# Fitting a nanobody to the active-site face of a glutaredoxin

A surface that mixes exposed hydrophobic groups with charges sets a binder two tasks: it must cover the nonpolar atoms closely, and it must offer partners to the charges it screens from water. The target here, a glutaredoxin from Pseudomonadota, has such a surface, with a methionine beside its cysteine-proline-tyrosine-cysteine motif and a helix bearing both aliphatic and basic side chains. All structures and outcomes below are computed, and none is measured.

Target sequence: MPDIVMYTTAMCPYCVRAKMLLQRKGMKWEEKRIDLDHSLAGEMQQRSNRRTVPQIFIGEHHVGGYDDMAELDAMGQLDPMLGLAPPRVPGDASHTMDASEDAPT

Starting nanobody: QVQLQESGGGLVQAGGSLRLSCTTSGFTSRISLMSWFRQAPGEEREFVGAIIVDDGITDYADSVKGRFTISRDNAKNTFYLQMNSLKTEDTAVYYCAAVELPPGSKYTLDSKVYWGQGTQVTVSS

Predicted complex (target, then binder):
């Protein structure tokens, strides 16, 4: 199980979404409540160079906030980082289509 | 004026159930998150649980998980805390709180939080 750390506050909407995403994947994390201990806000800023929550780390890697983690998940890149799938080989971007239209939705 | 008003508190025997309500009014944009907190005498205010208004995703403190459920009335700006299997250590004043964030904004320690006045819950053995 990778070491996951999330910096949060109790009233943060994106922190709730980030926890749900990890819970749905069966992961556990260490939560660092910056609203309960302001030295953790400084730690978060030093490690991430950001003042917003959440901030998520997997081991030493700074994933970012919820938007960043959700984007990795949508691209299929998060599961390997969590140890839930083999690492993706950079595939072949060479067969991406030239026909660029996706239908709008 | 923004207002949050809790109701439904009271005295209940251990093992019993109680439902709290939080009615909201006066917000000029959508509430992003509604949370319940509690405070026992001599203690700091403690997070109980939260719900994201737009999609209903919830989060709970470990001490209440599986016993408490937050929900909302989709037709009204009313949020509920259903408390089951109550224990004497659940005795506290319960507060609802809300965050109103502009679209696309991220939360910081400076973000605005609105608080209700609290409702007393007393669980007797």
């Amino acid at each position: 199980m990778p070491d996951i750390v999330m910096y949060t506050t109790a009233m943060c909407p994106y922190c709730v979404r980030a926890k749900m995403l990890l819970q749905r994947k069966g992961m556990k994390w260490e939560e660092k409540r910056i609203d309960l201990d302001h030295s953790l806000a400084g730690e978060m800023q030093q490690r991430s160079n950001r003042r917003t929550v959440p901030q998520i780390f997997i081991g030493e890697h700074h994933v970012g906030g919820y938007d960043d983690m959700a984007e990795l998940d949508a691209m299929g890149q998060l599961d390997p980082m969590l140890g839930l799938a083999p690492p993706r080989v950079p595939g072949d971007a060479s067969h991406t289509m030239d026909a660029s239209e996706d239908a709008p939705t | 004026q923004v207002q949050l008003q809790e109701s439904g508190g009271g005295l209940v025997q251990a093992g019993g159930s109680l439902r709290l309500s939080c009615t909201t009014s006066g917000f000029t944009s959508r509430i992003s998150l509604m949370s319940w907190f509690r405070q026992a005498p001599g203690e700091e205010r403690e997070f109980v649980g939260a719900i994201i208004v737009d999609d209903g995703i919830t989060d709970y403190a470990d001490s209440v998980k599986g016993r408490f459920t937050i929900s909302r009335d989709n037709a009204k700006n009313t949020f509920y805390l259903q408390m089951n299997s109550l224990k004497t250590e659940d005795t506290a004043v319960y507060y609802c709180a809300a965050v109103e964030l502009p679209p696309g904004s991220k939360y910081t320690l400076d973000s605005k939080v609105y608080w209700g006045q609290g409702t007393q819950v007393t669980v007797s053995s």

Numbering runs sequentially along each chain and follows no antibody scheme. Target residues are always labelled as such; all others belong to the binder, whose binding loops are CDR1, CDR2 and CDR3. Each mutant is made from, and compared with, the best design so far.

## L101->I

L101 in CDR3 rests against the ring of target P13. L101->I seems to diminish predicted affinity and is not kept. Isoleucine reaches the same proline, so the contacts alone do not explain the loss.

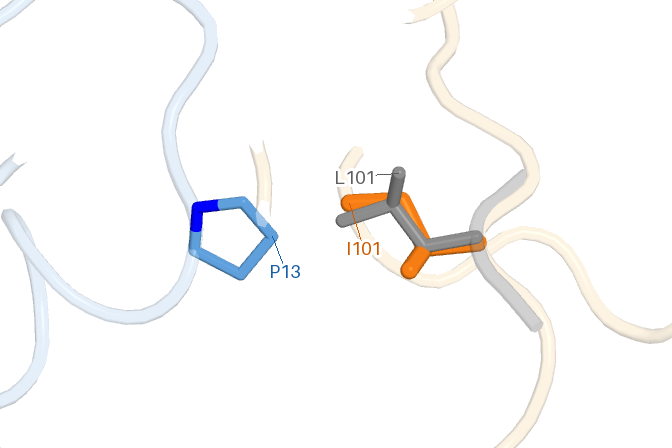
L101->I beside target P13, with the old side chain gray, the new one orange and target residues blue. Throughout, dashed lines are the polar contacts of just the one model drawn; some don't hold up in repeat predictions, and the text doesn't count them.

## S32->W

S32 in CDR1 only grazes target P13. Upon S32->W, the complex is predicted to form less readily, and serine stays. Tryptophan covers target P13 and Y14, while Y107 trades its packing on target T9 for hydrogen bonds to that residue and the backbone of target M11. However, L101 leaves target P13 and K106 leaves target T52, suggesting that the large ring gains contact at its neighbours' expense.

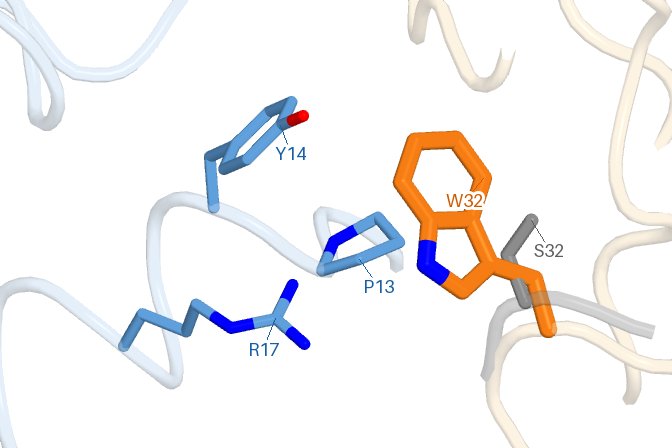
S32->W with target P13, Y14 and R17.

## I57->W and T58->R

In CDR2, I57 lies against target M20, and T58 brushes target V16 and M20. If the binder acquires I57->W and T58->R, the complex is expected to be far less stable, so neither is kept. No reliable binding arrangement emerges. The indole may be too bulky, or arginine may be repelled by the basic helix; the two effects cannot be separated.

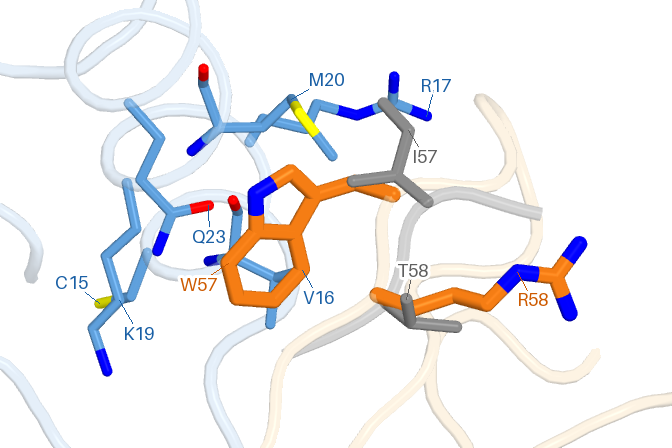
I57->W and T58->R laid onto the earlier design's pose, near target V16, R17, K19 and M20.

## A97->L, K106->T and Y107->W

In CDR3, A97 touches target M11 and K106 touches target T52. Y107 nestles among target T9, M11, C12, P13 and V53, forming a backbone-to-backbone hydrogen bond with the last. In the calculations, A97->L, K106->T and Y107->W appear to compromise binding severely and are discarded. The binder's placement becomes uncertain, perhaps because two enlarged side chains crowd target M11.

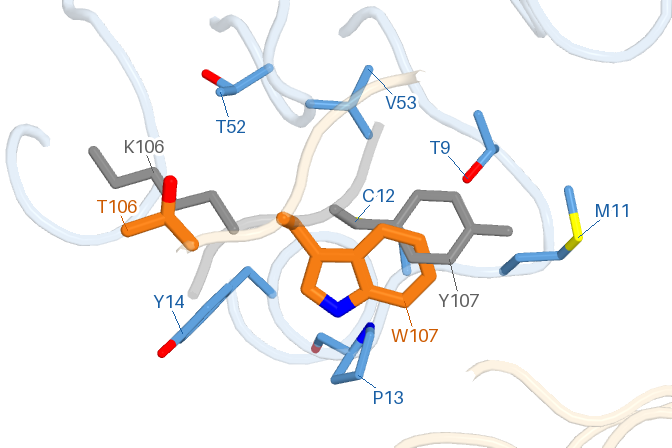
Y107->W and K106->T with target T9, M11, C12, P13, T52 and V53.

## S32->A, S35->T and L109->V

S32 skims target P13, S35 meets target M11, and L109 lies against target I34 and D35. The predicted change in binding for S32->A, S35->T and L109->V is a decrease, so the starting design stands. A32 and T35 preserve the earlier contacts and L33 gains target C12, but V109 has no lasting partner. K106 and T108 both lose target T52, and Y107 loses its backbone hydrogen bond. Valine may be too short to anchor this stretch of CDR3, although it is not tested alone.

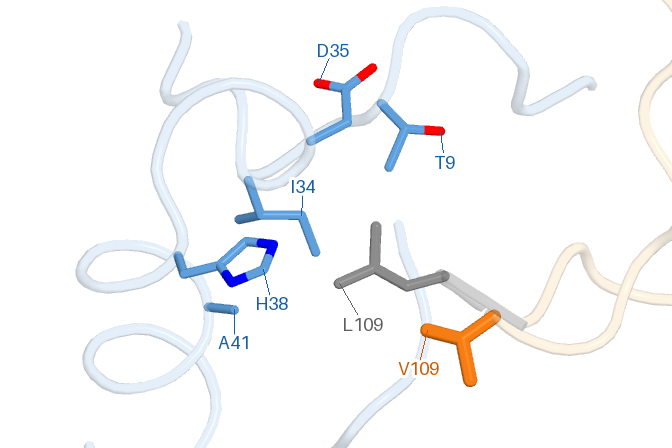
L109->V with target T9, I34, D35, H38 and A41.

## S105->A

S105 in CDR3 makes only glancing contact with target Y14. S105->A seems to enhance predicted affinity, giving a new best design so far. Alanine is equally peripheral, while V99 shifts from target M11 to target P13. Removing the hydroxyl may adjust the loop's shape, but the contacts offer no direct explanation.

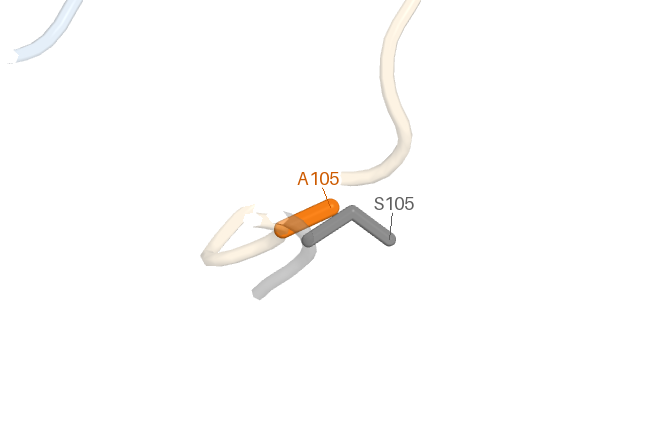
S105->A, with no target residue near enough to be drawn.

## K106->P, K112->P and V113->A

K106 now lies along target Y14 and T52 and forms a salt bridge with target D67. K112 has no consistent target partner, and V113 touches target M11. Upon K106->P, K112->P and V113->A, the modelled complex forms less readily, and the set is dropped. P106 retains only target T52, P112 stays out of contact, and A113 scarcely reaches target M11. S35 also loses that methionine, while V99 returns to it from target P13. The missing charge pair, thinner packing and proline's backbone constraints could each contribute.

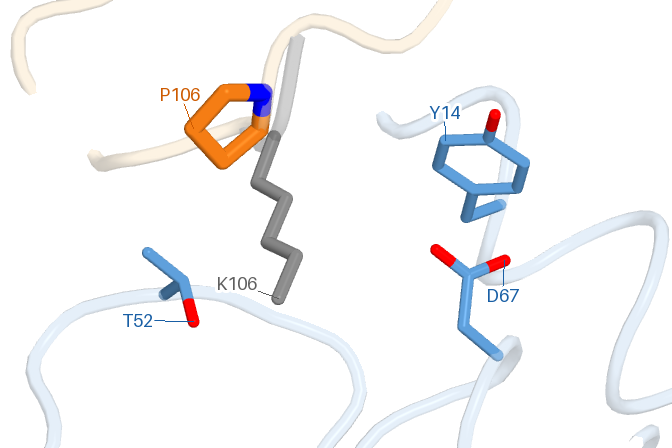
K106->P with target Y14, T52 and D67.

## A97->T

A97, at the base of CDR3, touches target M11. If the binder acquires A97->T, the complex is expected to be far less stable, so alanine stays. Threonine still meets the methionine, as V99 and W115 now do, but S35 loses it; V99 also leaves target P13, and K106 leaves target Y14. The pocket around target M11 probably has little room for a larger, branched side chain here.

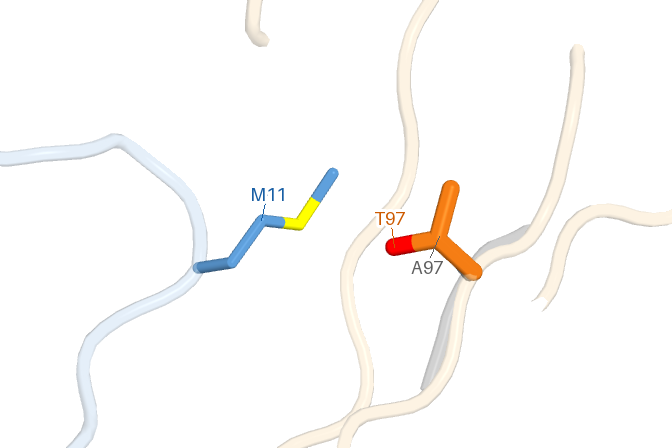
A97->T beside target M11.

## D59->S

D59 in CDR2 rests on target V16 and forms a salt bridge with target K19. In the calculations, D59->S appears to weaken binding greatly and is not kept. Serine loses the bridge and hardly reaches target V16. Framework residue F47 loses target A10, and V99 moves from target P13 to target M11. The charge pair likely secures this edge of the interface, which a short, neutral side chain cannot do.

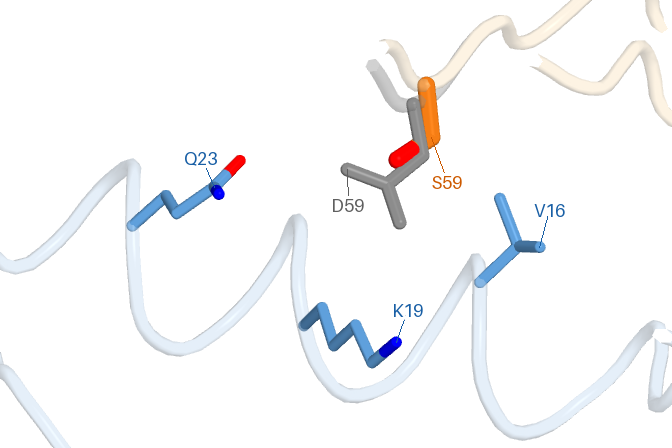
D59->S with target V16, K19 and Q23.

## I52->M and A97->L

I52 in CDR2 lies against target V16 and R17, and A97 borders target M11. The predicted effect of I52->M with A97->L is a large decrease in binding, and both are discarded. The mutant has no well-defined position on the target. Crowding at position 97 would agree with the threonine result, although M52 may share responsibility.

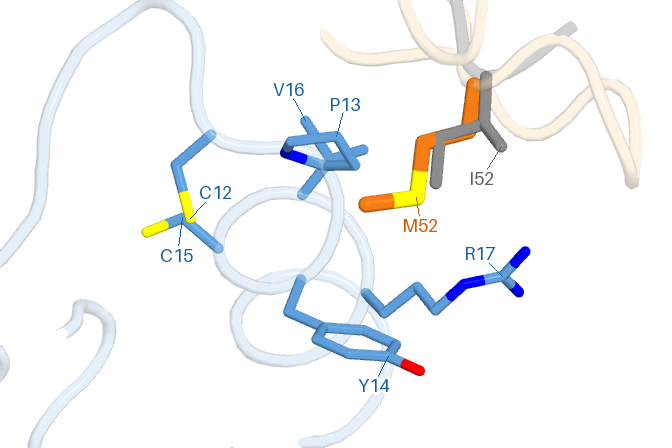
I52->M laid onto the earlier design's pose, near target P13, V16 and R17.

## A50->W, I52->D and G104->M

A50 lightly touches target V16, I52 covers target V16 and R17, and G104 skims target Y14. Together, A50->W, I52->D and G104->M seem to diminish predicted affinity sharply, and none is kept. No dependable structure of the complex results. Added bulk, a carboxylate against the nonpolar target V16 and the loss of a flexible glycine are all plausible causes.

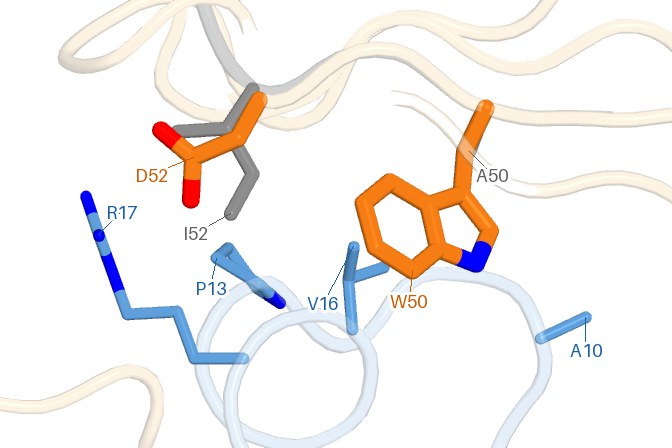
I52->D and A50->W laid onto the earlier design's pose, near target A10, P13, V16 and R17.

## D54->E and V99->T

D54 in CDR2 makes no persistent target contact, and V99 in CDR3 touches target P13. Upon D54->E and V99->T, the complex is predicted to form more readily, and both join A105 in the best design so far. Glutamate, one methylene longer than aspartate, forms a salt bridge with target R17. Threonine, shaped like valine but bearing a hydroxyl, hydrogen-bonds to the backbone of target M11. Nearby, L101 replaces K106 against target Y14, and W115 gains target M11 as S35 recedes. Either new polar interaction could explain the gain, since each needs little extra volume.

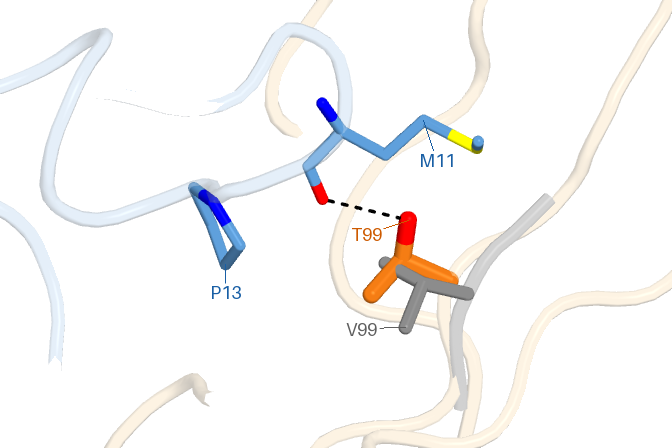
V99->T with target M11 and P13.

## L33->P, S35->N and G104->A

L33 in CDR1 spans target M11, C12 and P13. S35 now only brushes target A10 and M11, as G104 does target Y14. With L33->P, S35->N and G104->A, the complex is expected to be much less stable, so the set is dropped. The binder cannot be placed with confidence. Proline may both remove leucine's packing and distort the backbone, but its effect is not isolated.

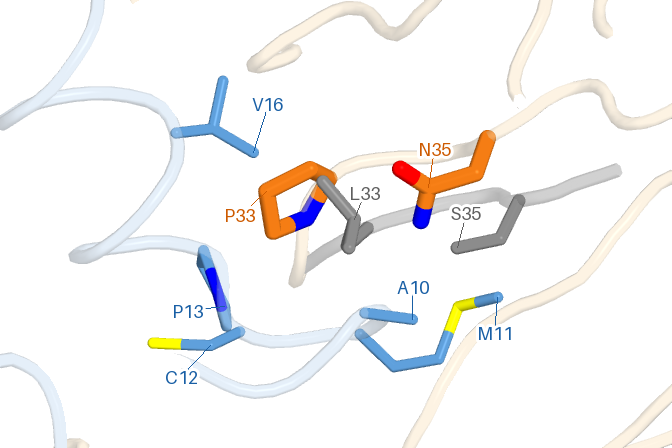
L33->P and S35->N with target A10, M11, C12, P13 and V16.

## I52->L, I57->L and D59->I

Along the helix, I52 meets target V16 and R17, I57 meets target M20, and D59 touches target V16 while pairing with target K19. In the calculations, I52->L, I57->L and D59->I appear to compromise binding and are not kept. L52 spreads over target P13, V16, R17 and M20, L57 retains target M20, and I59 touches target V16 and M20. Yet the bridge to target K19 disappears, as do the bridge from E54 to target R17 and the contact of F47 with target A10. Broader hydrophobic packing apparently does not repay these losses.

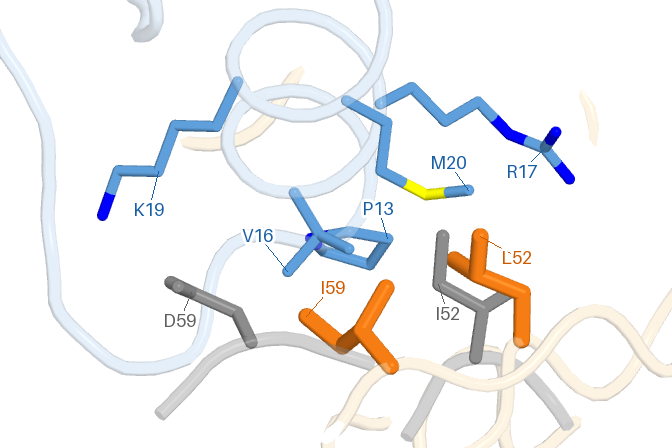
I52->L and D59->I with target P13, V16, R17, K19 and M20.

## I57->L

I57 sits against target M20. The predicted change in binding for I57->L alone is a decrease, so the best design so far is unchanged. Leucine touches the same methionine, leaving the cause unclear.

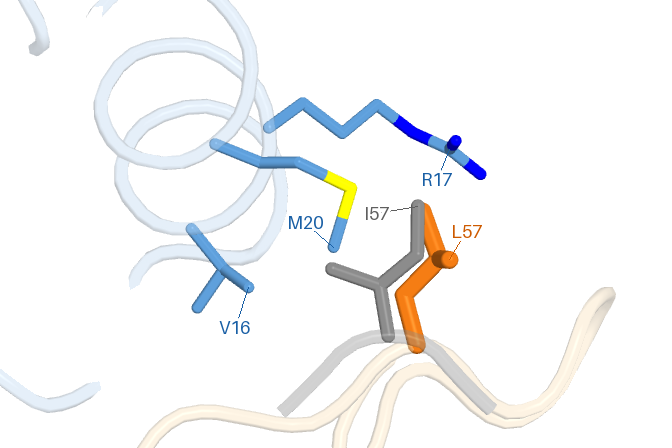
I57->L with target V16, R17 and M20.

## S32->I, I52->Y and L109->H

S32 now rests on target P13, I52 on target V16 and R17, and L109 on target I34 and D35. S32->I, I52->Y and L109->H seem to reduce predicted affinity greatly and are discarded. The binder docks differently: I32 meets target Y14, Y52 keeps only target R17, and H109 lies loosely near target T52 and D67. The original orientation probably cannot accommodate these three side chains together.

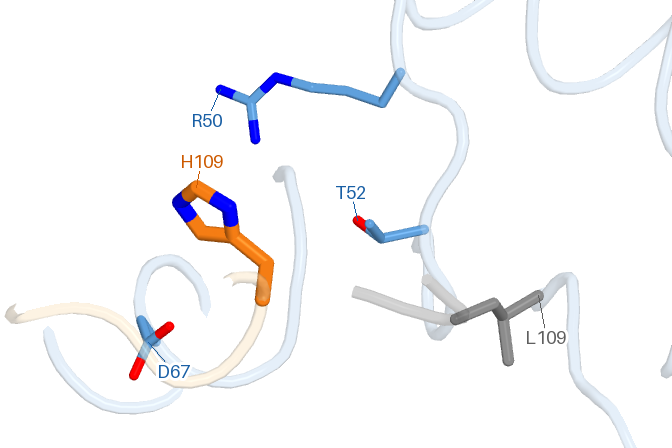
L109->H with the old binder laid onto the new pose, near target R50, T52 and D67.

## R30->N, I52->V and I57->L

R30 in CDR1 has no regular target partner, I52 touches target V16 and R17, and I57 touches target M20. Upon R30->N, I52->V and I57->L, the modelled complex forms more readily, and all three are carried forward. V52 sits on target P13 and V16, while L57 reaches target R17 as well as M20. Since I57->L alone is unfavorable, context matters: the smaller valine may make room for leucine. N30 makes no lasting contact, but an indirect contribution cannot be excluded.

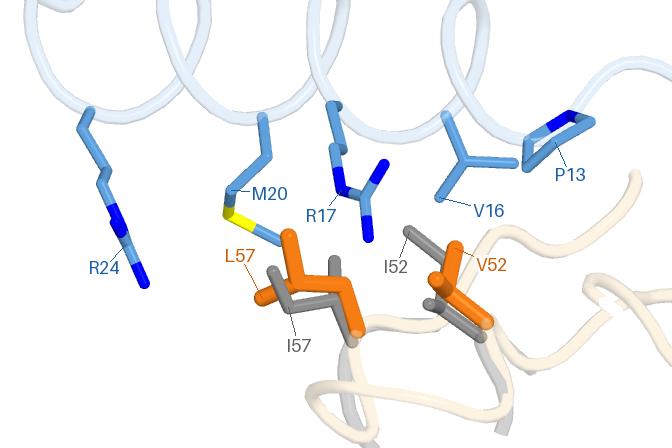
I52->V and I57->L with target P13, V16, R17, M20 and R24.

## S32->A

S32 lies against target P13. If the binder acquires S32->A, the complex is expected to be about as stable as before, and serine is retained. Alanine makes the same contact, suggesting that the hydroxyl contributes little.

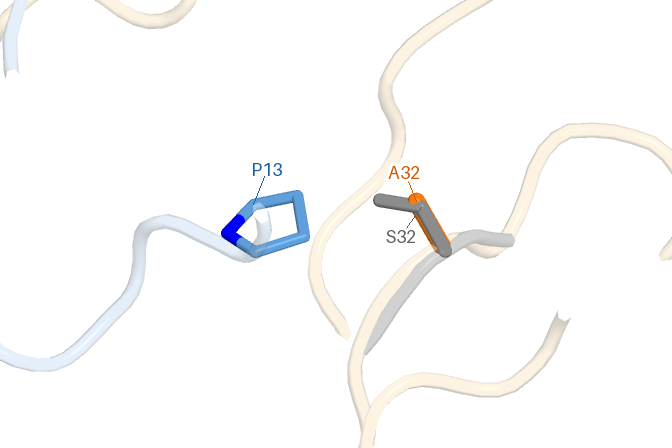
S32->A beside target P13.

## The final design and what the target asks of a binder

The best design overall carries R30->N, I52->V, D54->E, I57->L, V99->T and S105->A. It is predicted to bind far better than the starting nanobody, and its interface is modelled with confidence.

Final sequence: QVQLQESGGGLVQAGGSLRLSCTTSGFTSNISLMSWFRQAPGEEREFVGAIVVEDGLTDYADSVKGRFTISRDNAKNTFYLQMNSLKTEDTAVYYCAATELPPGAKYTLDSKVYWGQGTQVTVSS

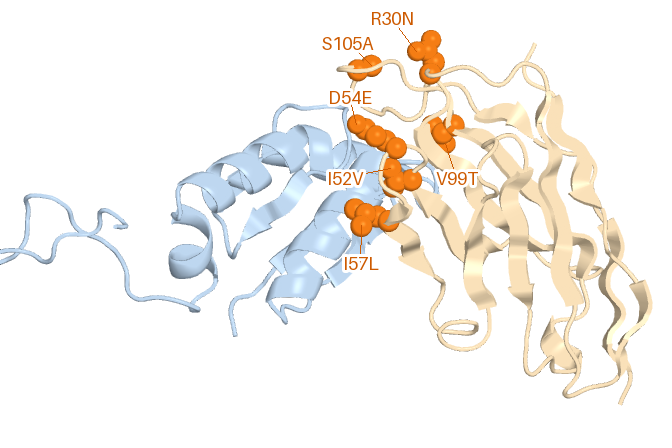
The final complex, with the target pale blue, the binder pale orange and the side chains that differ from the start as orange spheres.

The predictions favor a close, largely nonpolar enclosure for target M11, built from L33, F37, Y107, V113 and W115, with T99 hydrogen-bonding to the methionine's backbone. Position 97 does best as alanine. Around target P13, they favor leucine at 101 and a small residue at 32.

Along the target helix, they favor acidic side chains beside modest aliphatic ones. E54 and D55 pair with target R17, D59 pairs with target K19, and V52 and L57 together cover target P13, V16 and M20. On the other flank, CDR3 holds target D67 through K106, the backbone of target V53 through Y107, and target I34 and D35 through L109, with alanine preferred to serine at 105.

Single substitutions argue against enlarging A97, replacing the acid at 59 with serine, or placing tryptophan at 32. Combined substitutions caution, less directly, against aromatic bulk in CDR2, prolines at contact positions and shortening L109. Overall, the predictions favor small adjustments of length and polarity that preserve the charge pairs over additions of hydrophobic bulk.